# A tryptophan between arginines: mutations in a minibinder for a MADF domain protein

Q: What stands out on this target?

A: A tryptophan sits in a loop with an arginine on each side, offering a broad aromatic surface amid positive charge. Beside it run helices carrying more arginine and lysine, a few small polar residues and an exposed leucine. The target is a MADF domain-containing protein from Araneoidea, a group of spiders. The binder is a 91-residue minibinder built of helices. Every structure and every verdict on binding here is computed from a modelled interface; none is measured.

Target sequence: MINSETLIALVHSNPELWDVGNMNYPNKSRRLKAWVCIAEKLGVTVEAAKSRWTNLRDLFRRELKKTLRMVKETGDPNAHEPRWRHFKSMLYLKDQMAKYETANCLQYDESLYPQTILGEP

Starting binder: SLKEEKREIVQFSLNQINFFEKNGSPNADMEQLISRLELFEDLLEIKGIKLSEETRKTADKLKEELLKGGRDYKSKEKIEEIKEFIKKALQ

Here is the predicted structure of the unmutated complex.
Amino acid sequence: MINSETLIALVHSNPELWDVGNMNYPNKSRRLKAWVCIAEKLGVTVEAAKSRWTNLRDLFRRELKKTLRMVKETGDPNAHEPRWRHFKSMLYLKDQMAKYETANCLQYDESLYPQTILGEP
Amino acid sequence: SLKEEKREIVQFSLNQINFFEKNGSPNADMEQLISRLELFEDLLEIKGIKLSEETRKTADKLKEELLKGGRDYKSKEKIEEIKEFIKKALQ
């Protein structure tokens, strides 16, 4: 089984995997090298590491959407505190994701459909 | 309501496995099934729903069995075992 907190930290250490402003973000070779390194450190396949990361990222995006929406509606920065243990560890993704949420804060994505979550690679 | 949320999480998780069963690659079947179980557990945690200790141990055992079976293994019996676990986990 994958240690999710270790995976989160390893992705954080490889900005080409999450930071759109990183010059290697579009570089498929650099991203593959990063994933190979992460998978080796975790003792799993690249496919397993990517699959777990996709789930973690999608769940974080949803919890962040809820948090930002509640803060906007109430003016209270603590209006919604997610219960999920990985939320705080993933806050480094916030600025990249928040830009898109500002544009769509009045619309809610029905993100529980399988095609929407898993068809997104 | 809590009852409605439990039902939605169960149905979503079963749909994930059904979609995988119909469309999945044989190369990653075991890893994908483990990923679906982990997603189910994450969704429960997000909603504040706890599994009993016995149920949690069963989930861990299922994930260990999948790891031992290798990543190319695909078994209808194992898939049905996982579906039954998800159906019963919140009862």

Q: How does the starting binder sit there in the model?

A: Its helix 2 does most of the work. Binder E31 meets the target's T45 and A48, E38 lies on R52, and L39 rests on N55 and L59. D42 pairs with R52 and also reaches W84; I46 nestles among L59, E63 and W84; E45 pairs with R85 beside W84. Helix 1 adds F12 and F19 near the target's C-terminal end, and helix 3 touches M1.

## E45F and G48W

Q: E45, on helix 2, forms a salt bridge with the target's R85, hydrogen-bonds to that residue's backbone and lies against W84. G48, in the loop that follows, only grazes R83. What happens with E to F at position 45 and G to W at position 48?

A: The candidate ranks far lower, and the starting design remains the running best. The model finds no dependable placement for it. F45 cannot pair with R85, and that lost charge is a likely cause, though W48 arrives at the same time.

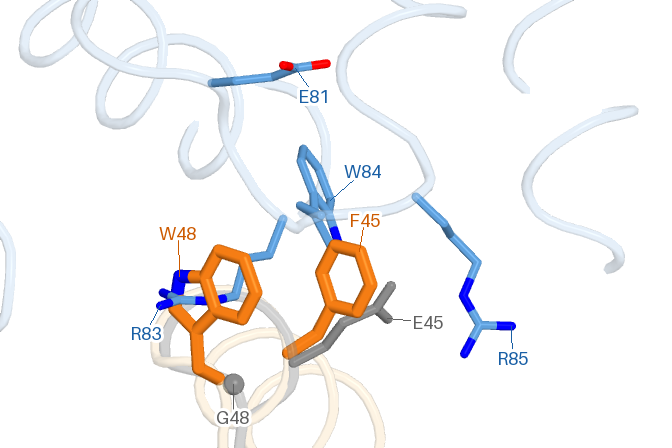
Close-up of E45F and G48W laid onto the earlier pose, with old side chains gray, new ones orange and target residues E81, R83, W84 and R85 blue. Throughout, dashed lines are the polar contacts of just the one model drawn; the text counts only contacts that most of the models share.

## E31R, E38Q and L39I

Q: Three helix 2 positions change: E to R at 31, E to Q at 38 and L to I at 39. E31 hydrogen-bonds to T45, E38 lies along R52, and L39 covers N55 and L59. Is the trio an improvement?

A: Predicted affinity stays about level, so the running best is kept. R31 merely skims T45, and I39 keeps N55 but not L59. Q38 stays on R52 and gains a hydrogen bond to the backbone of I2, which may offset some of the losses, since glutamine is still polar.

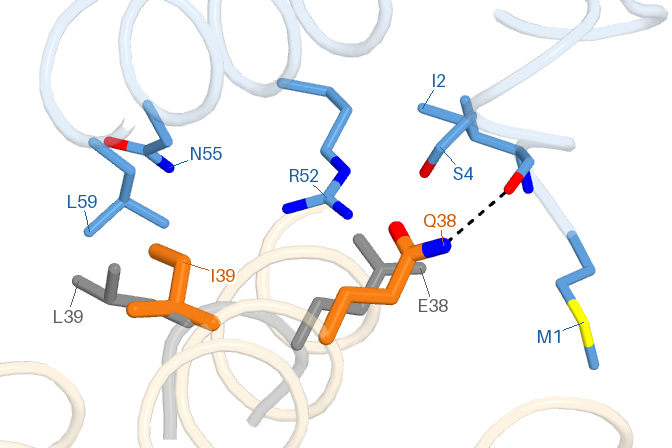
Close-up of E38Q and L39I, with target residues M1, I2, R52, N55 and L59 among those drawn.

## E38I and I46L

Q: E38 rests on the target's R52, while I46 sits against L59, E63 and W84. What do E to I at position 38 and I to L at position 46 do together?

A: This candidate is much less likely to bind, by the model, and the running best is unchanged. No reliable pose emerges. I38 puts a greasy side chain beside a charged arginine, a plausible problem, but the pair cannot be separated.

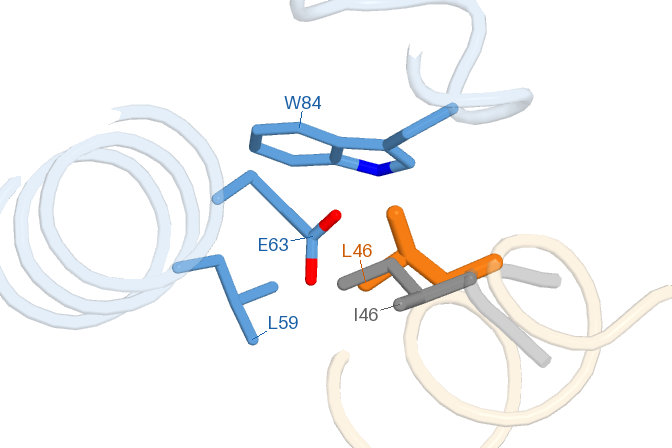
Close-up of I46L near target residues L59, E63 and W84.

## F20L and D29Y

Q: F20 on helix 1 and D29 on helix 2 have no steady contact with the target. Can F to L at position 20 and D to Y at position 29 matter?

A: Yes: the candidate ranks higher and becomes the running best, carrying both mutations forward. Neither new residue has a steady target contact either, so the contacts do not explain the gain. An effect within the binder itself is possible.

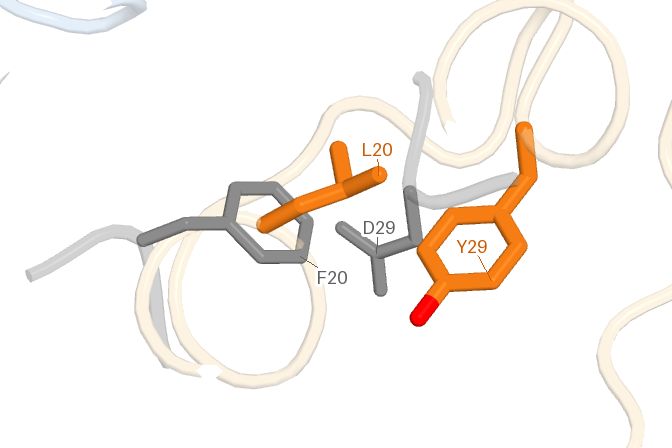
Close-up of F20L and D29Y, with no target residue close enough to be drawn.

## F12E, N27Y and I46F

Q: In the running best, F12 brushes Q115, N27 lightly meets T45 and E47, and I46 fills its place by L59, E63 and W84. How does the design take F to E at 12, N to Y at 27 and I to F at 46?

A: The mutations are expected to reduce affinity greatly, so none is kept. The model offers no trustworthy pose. F46 is bulkier than isoleucine and may fit poorly, but any of the three could contribute.

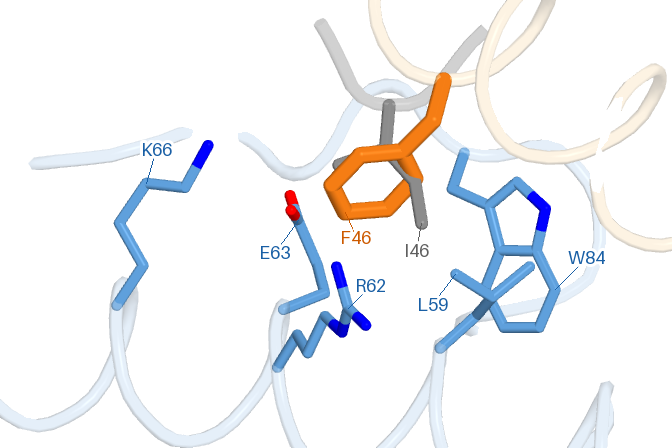
Close-up of I46F, with target residues L59, R62, E63, K66 and W84.

## Q32E and L39Q

Q: Q32 has no steady partner, whereas L39 lies on N55 and L59. What follows from Q to E at position 32 and L to Q at position 39?

A: Predicted affinity falls, and the running best stands. There are gains: E32 hydrogen-bonds to S51, Q39 to N55, R36 to S51, and L43 now rests on L59. But Q39 itself leaves L59, and swapping a greasy residue for a polar one there probably costs more than it returns.

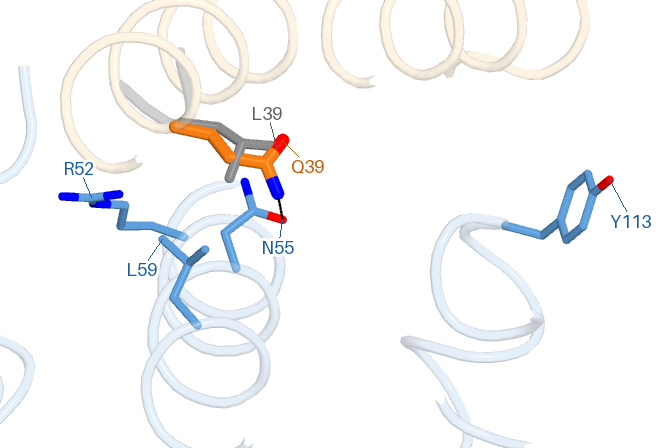
Close-up of L39Q, with target residues R52, N55, L59 and Y113.

## F12K, Q32L and G69S

Q: F12 brushes Q115; Q32 and the loop residue G69 have no steady contact. Where do F to K at 12, Q to L at 32 and G to S at 69 lead?

A: The candidate ranks far higher and is the new running best, with all three mutations carried forward. K12 forms a salt bridge with the target's E120, though it also lies near the like-charged R62. L32 lightly touches E47, A48 and S51, A28 now meets E47, and S69 touches nothing steadily. The new charge pair may help, but no single mutation can claim the gain.

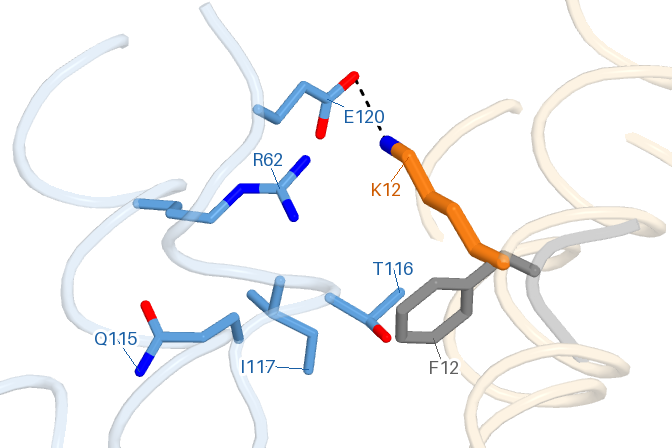
Close-up of F12K, with target residues R62, Q115, T116, I117 and E120.

## N15D, E31Q and L32F

Q: N15 is free of the target. E31 sits on V44, T45 and A48 and hydrogen-bonds to T45, including its backbone. L32 skims E47, A48 and S51. What do N to D at 15, E to Q at 31 and L to F at 32 bring?

A: By the model, binding becomes much less likely, and the running best holds. Q31 keeps the bond to T45's backbone but loses the other one. F32 presses on E47 and S51, while A28 loses E47 and R71 loses G43 and T45. The larger ring may disturb its neighbors, though this candidate cannot isolate it.

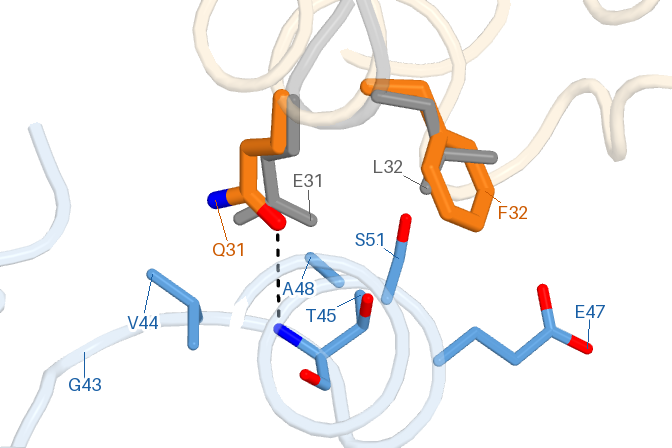
Close-up of E31Q and L32F, with target residues G43, V44, T45, E47, A48 and S51.

## L32R and I46F

Q: L32 grazes E47, A48 and S51, and I46 rests on L59, E63 and W84. Does the pair L to R at position 32 and I to F at position 46 suit them?

A: The pair ranks far lower and is dropped. No convincing pose is found. R32 could in principle attract E47, so charge there does not account for the result; the bulk of F46 is one possible reason.

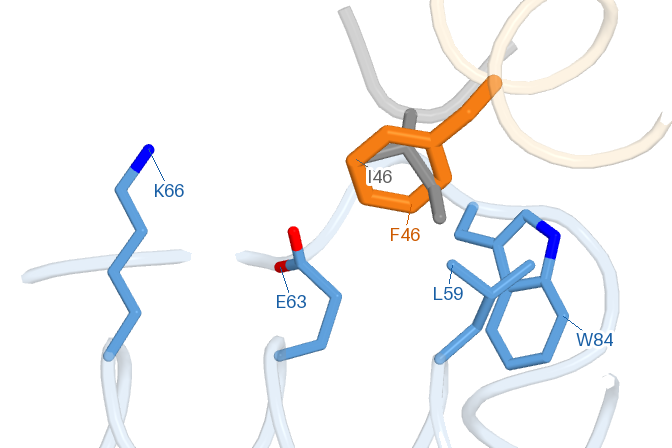
Close-up of I46F, with target residues L59, E63, K66 and W84.

## R36S, I49V and S75P

Q: R36 hydrogen-bonds to the target's S51, while I49 in the loop and S75 on helix 4 are away from the target. What is the effect of R to S at 36, I to V at 49 and S to P at 75?

A: Predicted affinity rises, and all three mutations join the running best. None of the new residues has a steady contact, and R71 loses its hold on G43 and T45. In exchange, Q16 hydrogen-bonds to N55 and the backbone of S25 to E47. These bonds may help, but the contacts do not show which mutation matters.

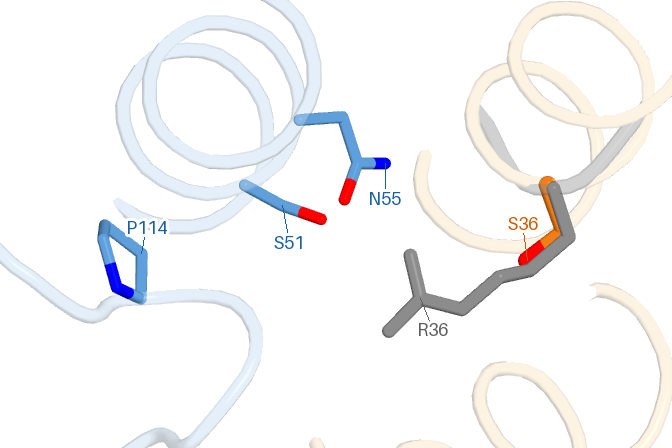
Close-up of R36S, with target residues S51, N55 and P114.

## E38V, D42W and K63M

Q: E38 now forms a salt bridge with R52 and touches M1. D42 also pairs with R52, rests on L59 and hydrogen-bonds to W84. K63 grazes M1. Can E to V at 38, D to W at 42 and K to M at 63 replace them?

A: They are expected to reduce affinity sharply, and the running best stays. The binder takes a different pose: V38 meets D58 and L59, W42 meets R61, L106 and Y108, and M63 meets L59 and R62. Losing two acids that face R52 probably undermines the original arrangement.

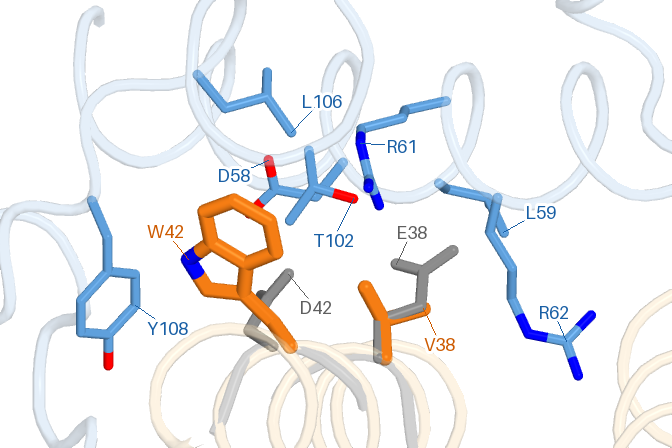
Close-up of D42W and E38V, the old binder laid onto the new pose, with target residues including D58, L59, R61, L106 and Y108.

## F19I, E31R and I46R

Q: F19 lies on Q115, E31 holds T45 between V44 and A48, and I46 adds a backbone hydrogen bond to R83 to its contacts with L59, E63 and W84. What becomes of F to I at 19, E to R at 31 and I to R at 46?

A: The candidate ranks far below the running best, which is retained. The model cannot place it with confidence. R46 brings positive charge close to R83 and K66, a likely source of repulsion, but the other two changes may share the blame.

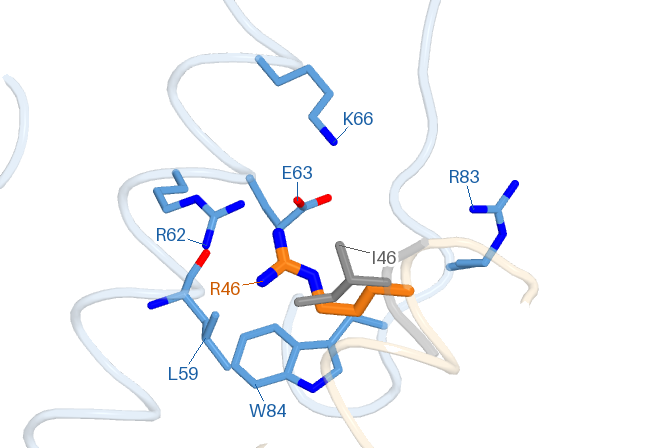
Close-up of I46R laid onto the earlier pose, with target residues L59, E63, K66, R83 and W84 among those drawn.

## E38I, E45K and G48S

Q: E38 pairs with R52, E45 pairs with R85 beside W84, and G48 grazes R83. How do E to I at 38, E to K at 45 and G to S at 48 fare?

A: Predicted affinity drops steeply, and nothing is carried forward. Again no dependable pose appears. K45 would set a positive charge against R85 where an opposite one stood, which probably hurts; I38 also gives up its charge.

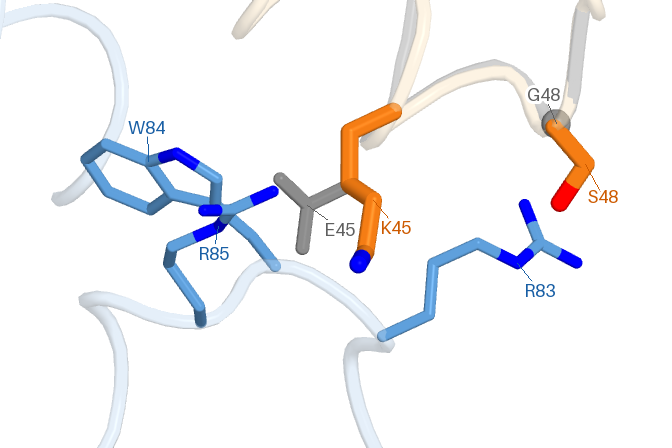
Close-up of E45K and G48S laid onto the earlier pose, with target residues R83, W84 and R85.

## L39M and L43F

Q: L39 covers N55 and L59, and its helix neighbor L43 only skims L59. Do L to M at position 39 and L to F at position 43 improve the fit?

A: The candidate is less likely to bind, by the model, so the running best remains. M39 keeps N55 but loses L59, while F43 settles more fully on L59. The ring's added contact does not make up the difference, perhaps because leucine's shape suits position 39 better.

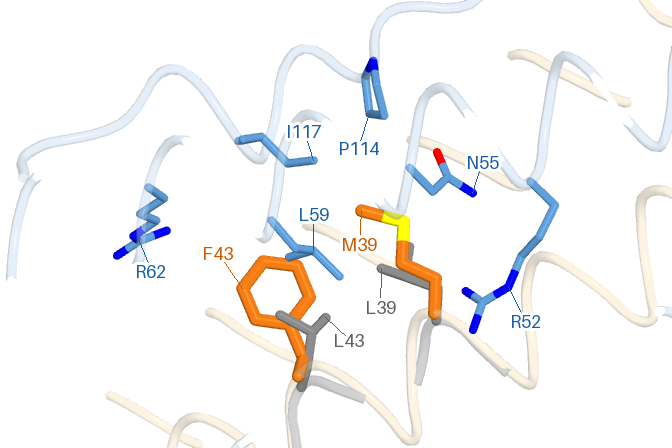
Close-up of L39M and L43F, with target residues R52, N55, L59 and R62 among those drawn.

## F19N, L39I and L43Y

Q: F19 rests on Q115, L39 on N55 and L59, and L43 lightly on L59. What comes of F to N at 19, L to I at 39 and L to Y at 43?

A: It ranks lower, and the mutations are set aside. I39 keeps both of its partners and Y43 gains a fuller contact with L59, but N19 has no steady contact. The loss of that aromatic side chain may be the cost, though the three changes are not tested apart.

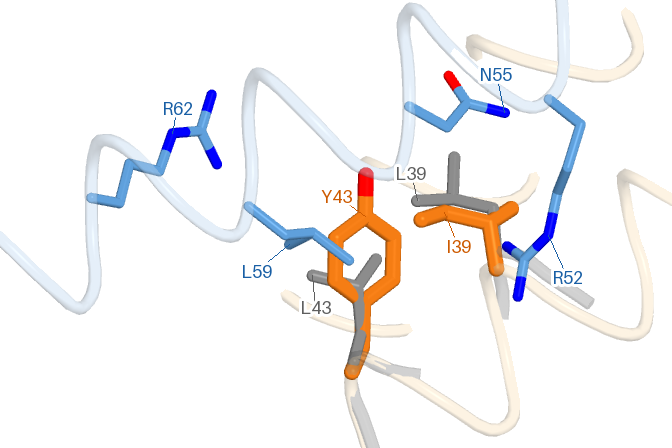
Close-up of L39I and L43Y, with target residues R52, N55, L59 and R62.

## D42R and I46L

Q: D42 pairs with R52 and hydrogen-bonds to W84; I46 sits on L59, E63 and W84, its backbone bonded to R83. Would D to R at 42 and I to L at 46 be tolerated?

A: Not by the predictions: the candidate ranks far lower and the running best is untouched. No firm pose results. R42 would face R52 with the same charge, and repulsion is a reasonable inference.

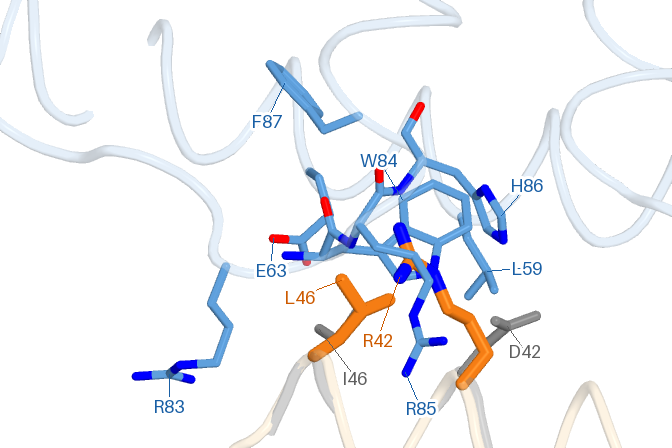
Close-up of D42R and I46L laid onto the earlier pose, with target residues L59, E63, R83, W84 and R85 among those drawn.

## G24K, D42Y and I46F

Q: G24, in a loop, grazes E47, while D42 and I46 hold the places just described. What if G becomes K at 24, D becomes Y at 42 and I becomes F at 46?

A: Binding is much less likely, by the model, and the running best is kept. The pose is not credible. Y42 is polar and aromatic but lacks the negative charge that pairs with R52, a probable weakness.

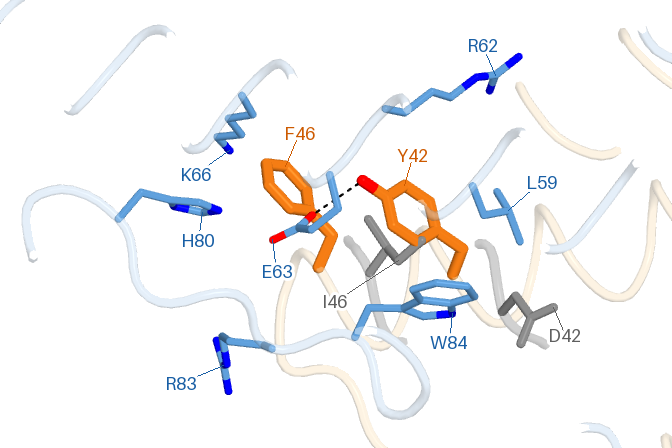
Close-up of D42Y and I46F, with target residues L59, E63, K66, R83 and W84 among those drawn.

## E38R and E45R

Q: Two acids on helix 2 each face an arginine: E38 pairs with R52 and E45 with R85. What does E to R at both positions do?

A: The double mutation is expected to reduce affinity by a wide margin, and the running best stands. The model yields no steady placement. Arginine now faces arginine at both sites, so charge repulsion is the likely reason.

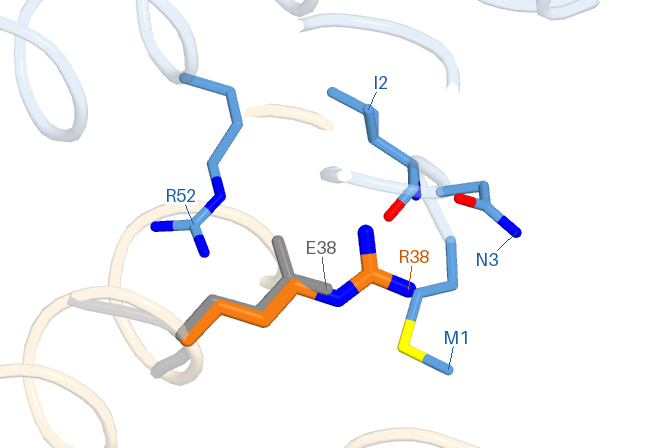
Close-up of E38R laid onto the earlier pose, with target residues M1, I2, N3 and R52.

## L39I, L43F and I46L

Q: Three greasy residues are exchanged for others: L to I at 39, L to F at 43 and I to L at 46. L39 covers N55 and L59, L43 skims L59, and I46 joins L59, E63 and W84. Is this an even trade?

A: The candidate ranks far lower, and the running best does not change. Yet I39 and L46 keep their side-chain partners and F43 gains on L59. What disappears is I46's backbone bond to R83 and Q16's bond to N55. Those losses may matter, but the contacts do not fully explain so large a drop.

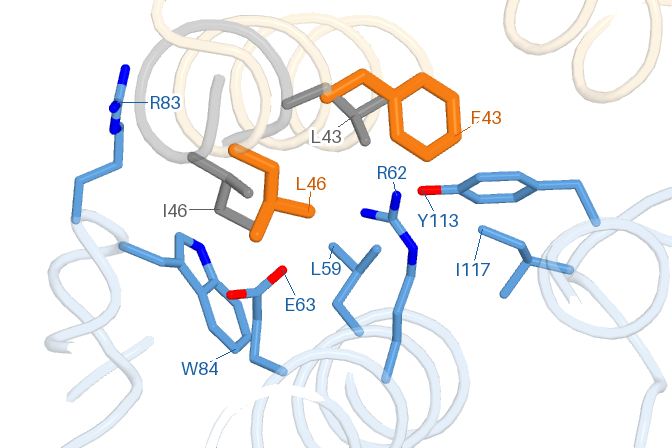
Close-up of I46L and L43F, with target residues L59, E63, R83, W84 and Y113 among those drawn.

## The best design

Q: Which design is left standing?

A: It is the one reached with R36S, I49V and S75P, which also carries F20L, D29Y, F12K, Q32L and G69S. It ranks far higher than the start, with a confidently modelled interface.

Final binder: SLKEEKREIVQKSLNQINFLEKNGSPNAYMELLISSLELFEDLLEIKGVKLSEETRKTADKLKEELLKSGRDYKPKEKIEEIKEFIKKALQ

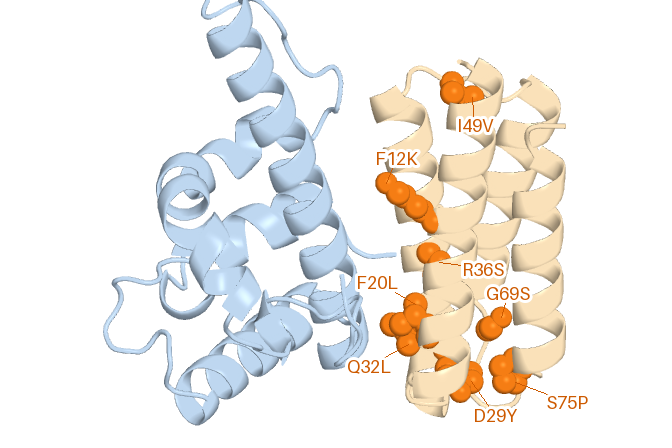
The whole final complex, target pale blue and binder pale orange, with the side chains that differ from the start as orange spheres.

## What this target wants from a binder

Q: Which positions carry the interface, and what do they need?

A: The predictions favor a helix 2 with acids facing the target's arginines. E45 opposite R85 and D42 opposite R52 should stay negative: every replacement tried, aromatic or positive, ranks far lower, though always alongside other changes. E38 also faces R52. Glutamine there held level in one combination, while isoleucine, valine and arginine all accompanied steep drops.

Between the acids, the predictions favor I46 against L59, E63 and W84. Leucine, phenylalanine and arginine all came with large losses, again never alone. L39 suits N55 and L59; glutamine and methionine accompanied declines, and isoleucine was at best level. Larger rings at position 43 gained contact with L59 without a better ranking.

Q: What about the edges?

A: E31 is best kept near T45, although arginine was tolerated once, in the starting design. Leucine at position 32 belongs to a much improved design, while phenylalanine and arginine there came with large losses. Lysine at position 12 arrived in that same improvement; its pairing with E120 is promising, but its nearness to R62 leaves doubt. F19 on Q115 seems worth keeping.

Q: What should be avoided?

A: The predictions disfavor positive charge beside R52, R85 and R83, and greasy replacements for the acids. They also warn against judging by contact alone: some candidates gained contacts and ranked lower, while mutations away from the target accompanied gains.